Nanobody variants against a pyridoxamine 5'-phosphate oxidase family protein

The target was a pyridoxamine 5'-phosphate oxidase family protein from Aeromicrobium. The site spanned a helix near its N terminus, neighboring strands and several loops.

Target sequence: MSQTGPTVLDHDEALALLGAGVVGRIAFVDHDGTLQLVPVNYRELDGDVFWLTAAGGILARSADADQVAFQVDHHDDTFQSGWSILLRGRAEVVHDEGLAATLADRGLRPWAPGERTTLVRLRAAAMTGRRVRLAPA

Starting nanobody (VHH): QVQLAETGGGLVQPGGARTLSCAASESISNLILMGWYRQAPGKPRELVAEIFSSGSTKYGDSLKGRFTISRDNAANTVNLQMNNLAPEDTALYYCNAERIRGDRLSTYWGQGTQVTVSS

Computed backbone of the complex, before any changes:
Amino acid sequence: MSQTGPTVLDHDEALALLGAGVVGRIAFVDHDGTLQLVPVNYRELDGDVFWLTAAGGILARSADADQVAFQVDHHDDTFQSGWSILLRGRAEVVHDEGLAATLADRGLRPWAPGERTTLVRLRAAAMTGRRVRLAPA
Amino acid sequence: QVQLAETGGGLVQPGGARTLSCAASESISNLILMGWYRQAPGKPRELVAEIFSSGSTKYGDSLKGRFTISRDNAANTVNLQMNNLAPEDTALYYCNAERIRGDRLSTYWGQGTQVTVSS
Repeated sequence: MSQTGPTVLDHDEALALLGAGVVGRIAFVDHDGTLQLVPVNYRELDGDVFWLTAAGGILARSADADQVAFQVDHHDDTFQSGWSILLRGRAEVVHDEGLAATLADRGLRPWAPGERTTLVRLRAAAMTGRRVRLAPA
Repeated sequence: QVQLAETGGGLVQPGGARTLSCAASESISNLILMGWYRQAPGKPRELVAEIFSSGSTKYGDSLKGRFTISRDNAANTVNLQMNNLAPEDTALYYCNAERIRGDRLSTYWGQGTQVTVSS
């Protein structure tokens, strides 16, 4: 790690880092005006981000929001370095059973076997990424 | 956890070429990034080249076109082809790798291999 300060990732680097993560955060303005910031287990597929939620729950209401932001980061405390990815776009409920099966094969499954959940997709309209690290000694 | 082993260093004449190889103890398909850094005596460690799992590559500013990084999935190595070597390329060359598991980034370094270009 020889660079100081953040560097901007190109699209393919940001996409690769997005695809490697499993936990992120989504943010949106709820129907009552409340700004929500909620951790999610997610998977990336073809540039979109997916998560599971209880039907009618807080995460499902993200599909009604005008805009959703999603963020994931990865950090190495030993070398004080990391990567951060930010997406912006719209969320939608997914009813496609084939897509749900694909994501389950990638590890996106309900916590309890047999639990009924709703699949939500963030259709990313914008993605930015940065690398942060300390200067080398 | 991931161990990296560099090979291919040694003494080379100016204008010569050399390939460095970095073997990983785990499949390199599980590593988001692998790369090479170098450190000459009295100088800070600097990026030579890195390659992402996507195939995207980056090179240090001073190395323009003389060095090429590649992945060899069959051999489970990342290789650095160095051409037209000059005395200023004399350094200890380190392999590094990064892996993401969950929300953690883990960074690994090799012990380094010396490349010496005679003046």

All structures and binding changes came from a model's prediction of each variant's interface, and none was measured. Numbering ran sequentially along each chain, with no antibody scheme. Residues below belong to the binder unless marked as the target's.

The first variant combined K58->R in CDR2 with D103->E, L105->A and S106->D in CDR3, and was predicted to impair binding severely relative to the start. L105 had rested against target H74, H75, D76 and W83, a surface alanine was probably too small to cover. The variant could not be placed reliably, so its new contacts were unknown.

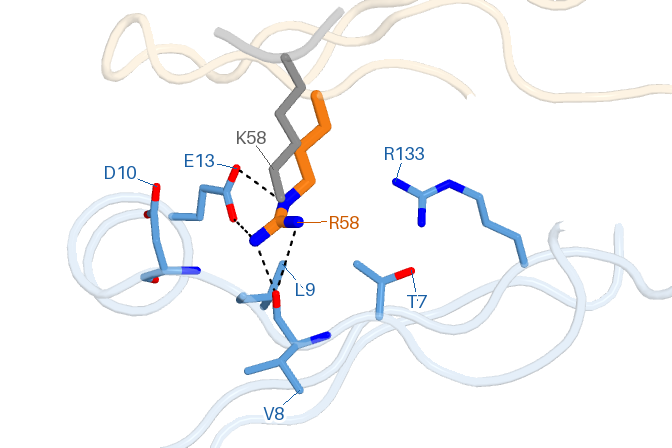
K58->R near target V8, E13 and R133, with the old side chain gray, the new one orange and target residues blue. These views use one predicted model apiece and draw its polar contacts as dashes; a bond that most other predictions lack is treated as absent in the text.

Swapping F52->Y, E98->K, D103->Q and L105->T was expected to reduce affinity greatly. E98, in CDR3, had formed a salt bridge with target R131 and a hydrogen bond to target W83. No dependable complex emerged, but lysine may have turned that attraction into repulsion, while threonine offered less nonpolar surface than L105.

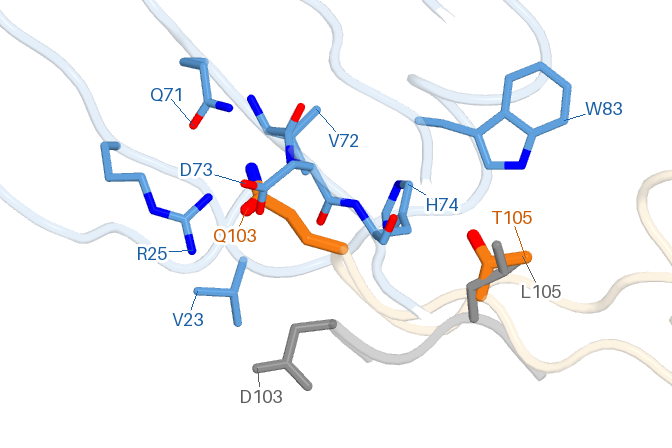
L105->T and D103->Q, overlaid on the earlier pose near target D73, H74 and W83.

The calculation strongly disfavored F52->S, S54->G, K58->L and L105->R. In CDR2, F52 had lain against target E13 and W83, and K58 had paired with the charge of target E13. Removing the ring and the positive charge, while putting a charge at 105, could explain why the variant found no convincing position.

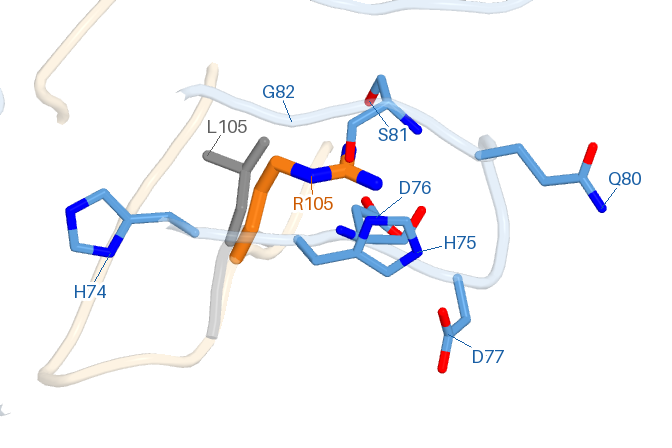
L105->R, overlaid on the earlier pose near target H74, H75 and D76.

A variant with I32->L, S53->A, E98->S and R104->V was predicted to impair binding sharply. I32, in CDR1, had leaned on target A16, whereas S53 and R104 had made little steady contact. The new arrangement was unresolved, though serine could not have kept E98's salt bridge to target R131.

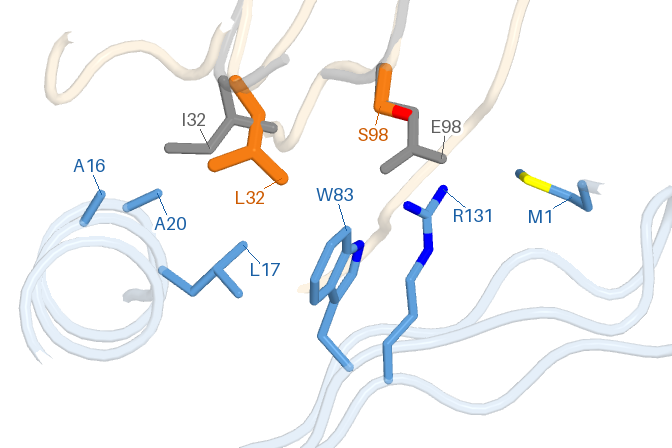
I32->L and E98->S, overlaid on the earlier pose near target A16, W83 and R131.

Together, S53->T, S54->Y, I100->L and D103->P were heavily disfavored by the calculation, leaving the start as the running best. I100 had fitted against target A20 and H74, and the other positions had only grazed the surface. Tyrosine might have crowded the helix, or proline bent CDR3, but there was no reliable structure to check.

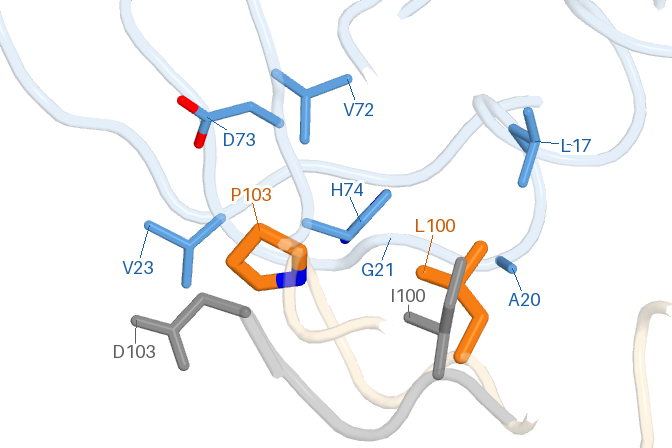
I100->L and D103->P, overlaid on the earlier pose near target A20, D73 and H74.

The single swap S56->L in CDR2 was predicted to improve binding, and became the running best. Serine had hydrogen-bonded to target D10 and E13. Leucine instead lay against target D12 and E13, suggesting that covering the carbon portions of these acidic residues was worth more than exposed hydrogen bonds, for which water competes. Elsewhere, I32 moved from target A16 to target A20 and W83, while F52 lost its packing, and E98 its hydrogen bond, with target W83.

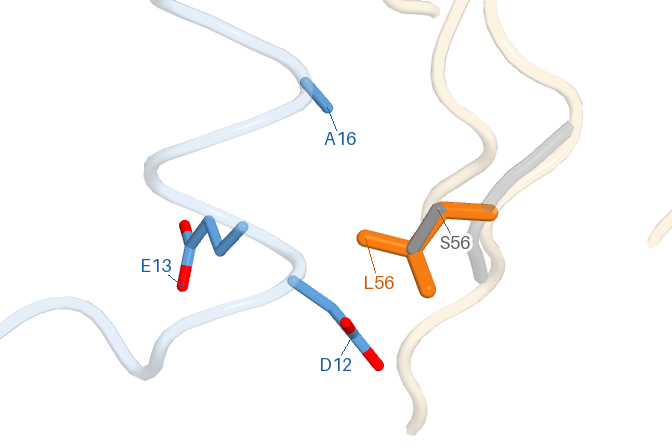
S56->L near target D12, E13 and A16, with the old binder overlaid on the new pose.

On that background, I32->T, S53->P, T57->P and K58->R were expected to enhance affinity, and all were carried forward with L56 as the running best. K58 had by then only brushed target D10 and E13. Arginine, with its broad, hydrogen-bonding tip, packed against target E13, formed a salt bridge with it and bonded to the backbone of target V8, despite approaching the positive target R133. T32 gave up most of isoleucine's contact, P53 skimmed the helix and P57 made no lasting contact. L33 gained packing against target L17 and R131, as did framework L47 against target R133. The prolines may have stiffened CDR2, but this variant could not apportion the credit.

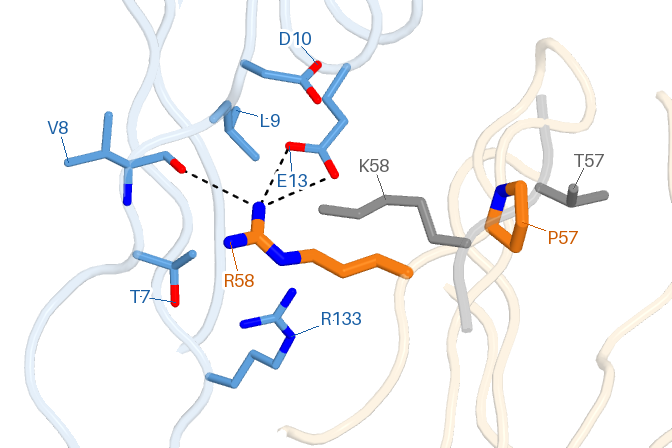
K58->R and T57->P with target V8, E13 and R133.

The combination E50->D, I100->H, D103->G and T107->W was predicted to impair binding greatly. E50, in CDR2, had formed salt bridges with target R131 and R133, while T107, in CDR3, had hydrogen-bonded to target D76 and touched target F79. The variant's placement was uncertain. Aspartate may have been too short, tryptophan too bulky, or histidine too polar for I100's patch.

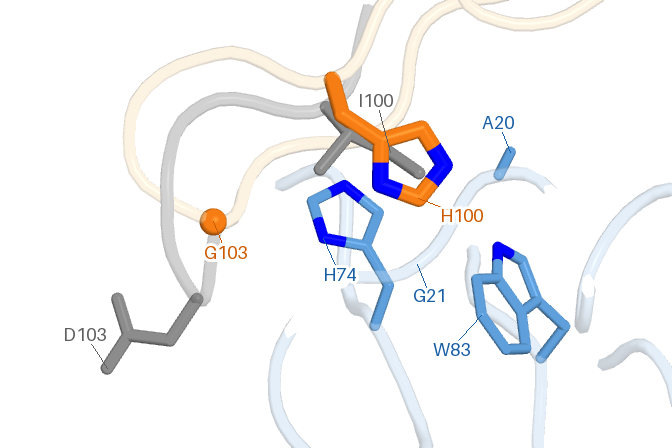
I100->H and D103->G near target A20, H74 and W83.

L56->P alone was expected to reduce affinity steeply. Leucine had covered target D12 and E13, and with proline no trustworthy complex formed. Since serine had supported a bound arrangement in the start, proline's restricted backbone probably added a cost beyond the lost packing.

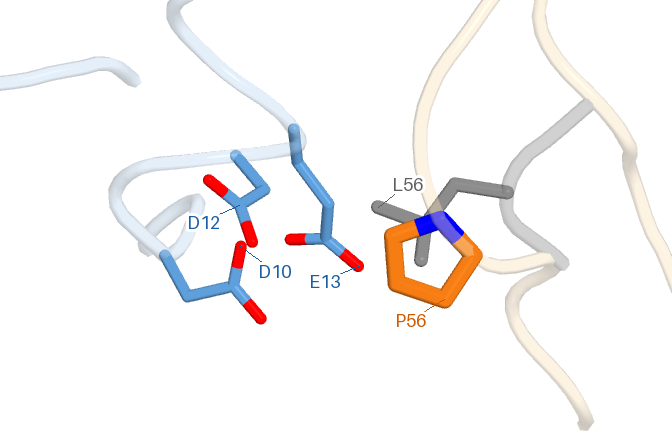
L56->P, overlaid on the earlier pose near target D10, D12 and E13.

P53->N, L56->S, R104->D and T107->Q were strongly disfavored by the calculation. The variant undid the helpful leucine and altered both R104, whose backbone had bonded to target H74, and T107, the partner of target D76. Any of these could have contributed, and the new contacts could not be established.

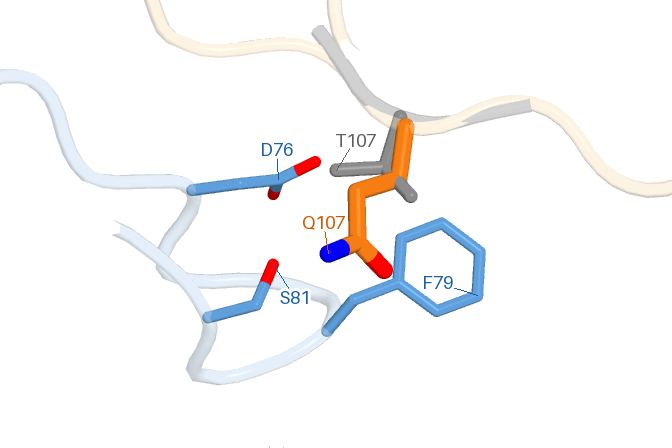
T107->Q, overlaid on the earlier pose near target D76, F79 and S81.

A variant carrying T32->F, E50->W, L105->H and T107->D was predicted to impair binding severely. The binder shifted, with F32 meeting target A16 and W50 lying against target L9 and R131 in place of glutamate's salt bridges. H105 hydrogen-bonded to target H74 but lacked leucine's hold on target H75 and D76. D107 paired with target R133 while sitting near the negative target D76. Y37, N96 and E98 also gained polar links to target R133, apparently too little to offset these changes and the lost L33 and L47 packing.

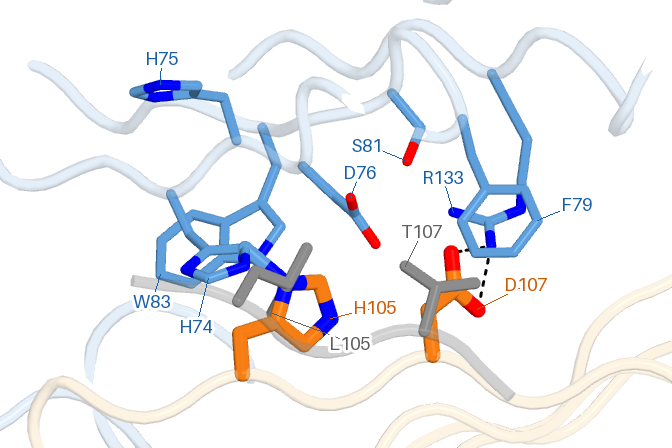
L105->H and T107->D near target H74, D76, F79 and R133.

Introducing L33->I, F52->Y, L56->S and E98->I was expected to reduce affinity greatly. F52 had nestled among target L9, E13, A16 and L17, where an added hydroxyl might fit poorly. The swaps also reshaped residue 33 and removed both L56 and E98's charge opposite target R131. Without a credible bound structure, these remained only candidate causes.

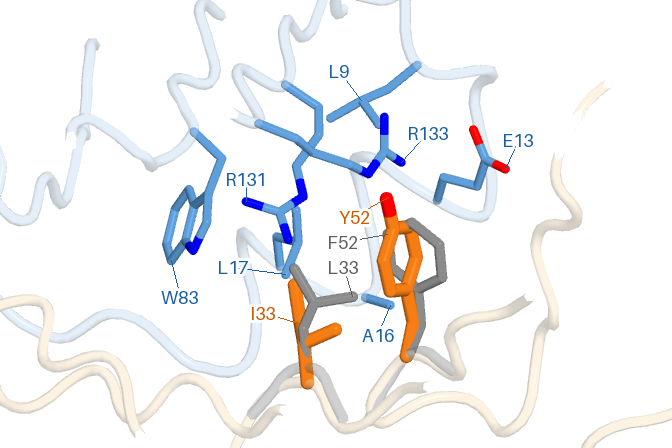
F52->Y and L33->I, overlaid on the earlier pose near target L9, E13, L17 and R131.

The lone swap R58->K was predicted to impair binding. Lysine kept the packing and salt bridge with target E13 but lost the hydrogen bond to the backbone of target V8, and L47 parted from target R133. Positive charge alone thus seemed insufficient, which supported a share for arginine in the earlier gain.

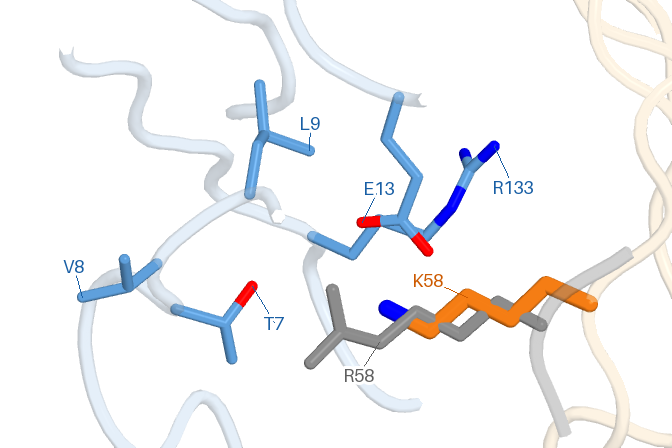
R58->K near target V8, E13 and R133.

L33->V, S54->D, I100->L and G102->S were heavily disfavored by the calculation. The shorter V33 still reached target R131 but no longer packed against target L17. D54 met target A16, L100 kept isoleucine's partners, and S102 had no steady contact. In CDR3, D103 replaced R104 in bonding to target H74, and L105 lost its backbone hydrogen bond with target H75. Thinner packing and a rearranged loop were plausible causes.

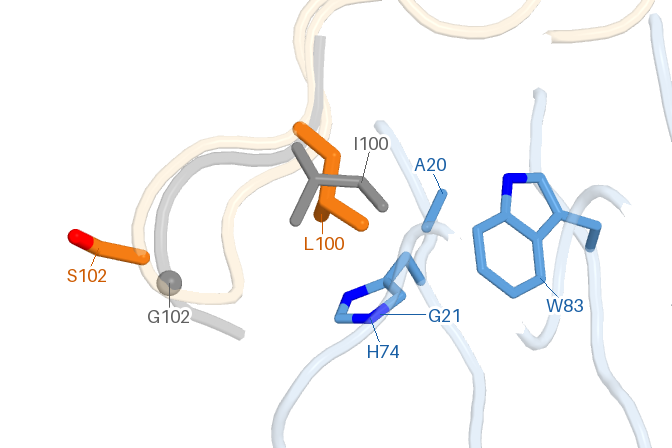
I100->L and G102->S near target A20, H74 and W83.

The swaps T32->D, L33->V, G102->L and R104->I were expected to reduce affinity sharply. D32, like threonine, only grazed target A20, and V33 scarcely reached target L17 and R131. Neither L102 nor I104 engaged the target steadily. Although D103 gained contact with target V23, CDR3's backbone bonds to target H74 and H75 disappeared, again implicating the loop's shape or the smaller residue 33.

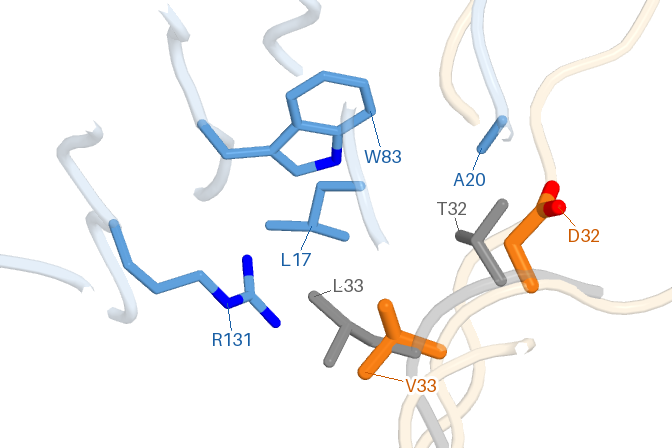
L33->V and T32->D near target L17, A20 and R131.

On its own, T107->D was predicted to impair binding. Threonine's hydrogen bonds to target D76 and packing against target F79 gave way to a negative charge beside target D76. D107 formed a salt bridge with target R133, which also gained bonds from Y37 and N96 but lost its E50 salt bridge and L47 packing. R58 lost its bond to target V8 and approached the positive target R131. The new ion pair seemed to cost more than it supplied.

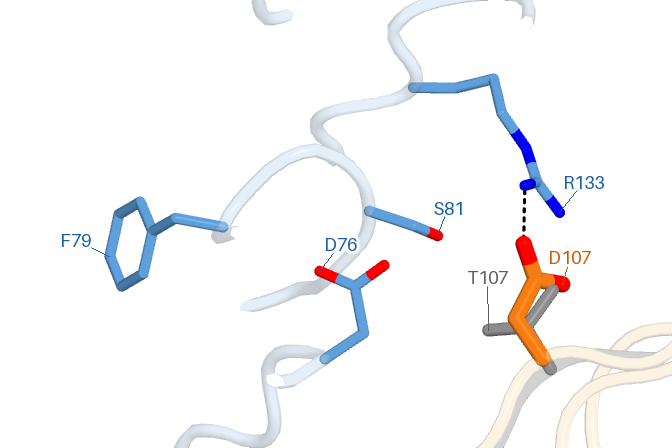
T107->D near target D76, F79 and R133.

The overall best design carried I32->T, S53->P, S56->L, T57->P and K58->R. It was predicted to bind far better than the start, with moderate confidence in the modelled interface.

Its sequence: QVQLAETGGGLVQPGGARTLSCAASESISNLTLMGWYRQAPGKPRELVAEIFPSGLPRYGDSLKGRFTISRDNAANTVNLQMNNLAPEDTALYYCNAERIRGDRLSTYWGQGTQVTVSS

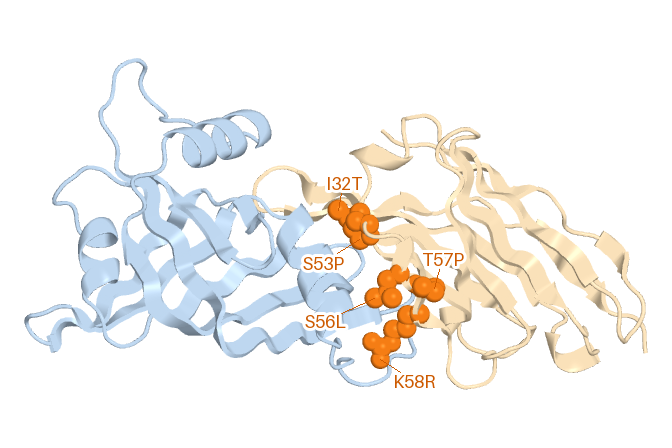
The whole final complex, with the target pale blue, the binder pale orange and side chains that differ from the start as orange spheres.

Along the target's helix, the predictions favored leucine at binder position 56 over target D12 and E13, and arginine at 58 linking target E13 to the backbone of target V8. At 107 they preferred neutral, hydrogen-bonding threonine to aspartate beside target D76. Single swaps supported these choices. Evidence was less direct for the rest: nonpolar L33 and F52 against the helix, I100 and L105 around target H74, and glutamates at 50 and 98 facing target R131, with E50 also reaching target R133. Framework contacts, including L47 on target R133 and W109 on target F79, involved residues that were never varied. The predictions argued against proline at 56, lysine at 58 and aspartate at 107, and more tentatively against shortening L33, removing either glutamate or disturbing CDR3's backbone bonds to target H74 and H75.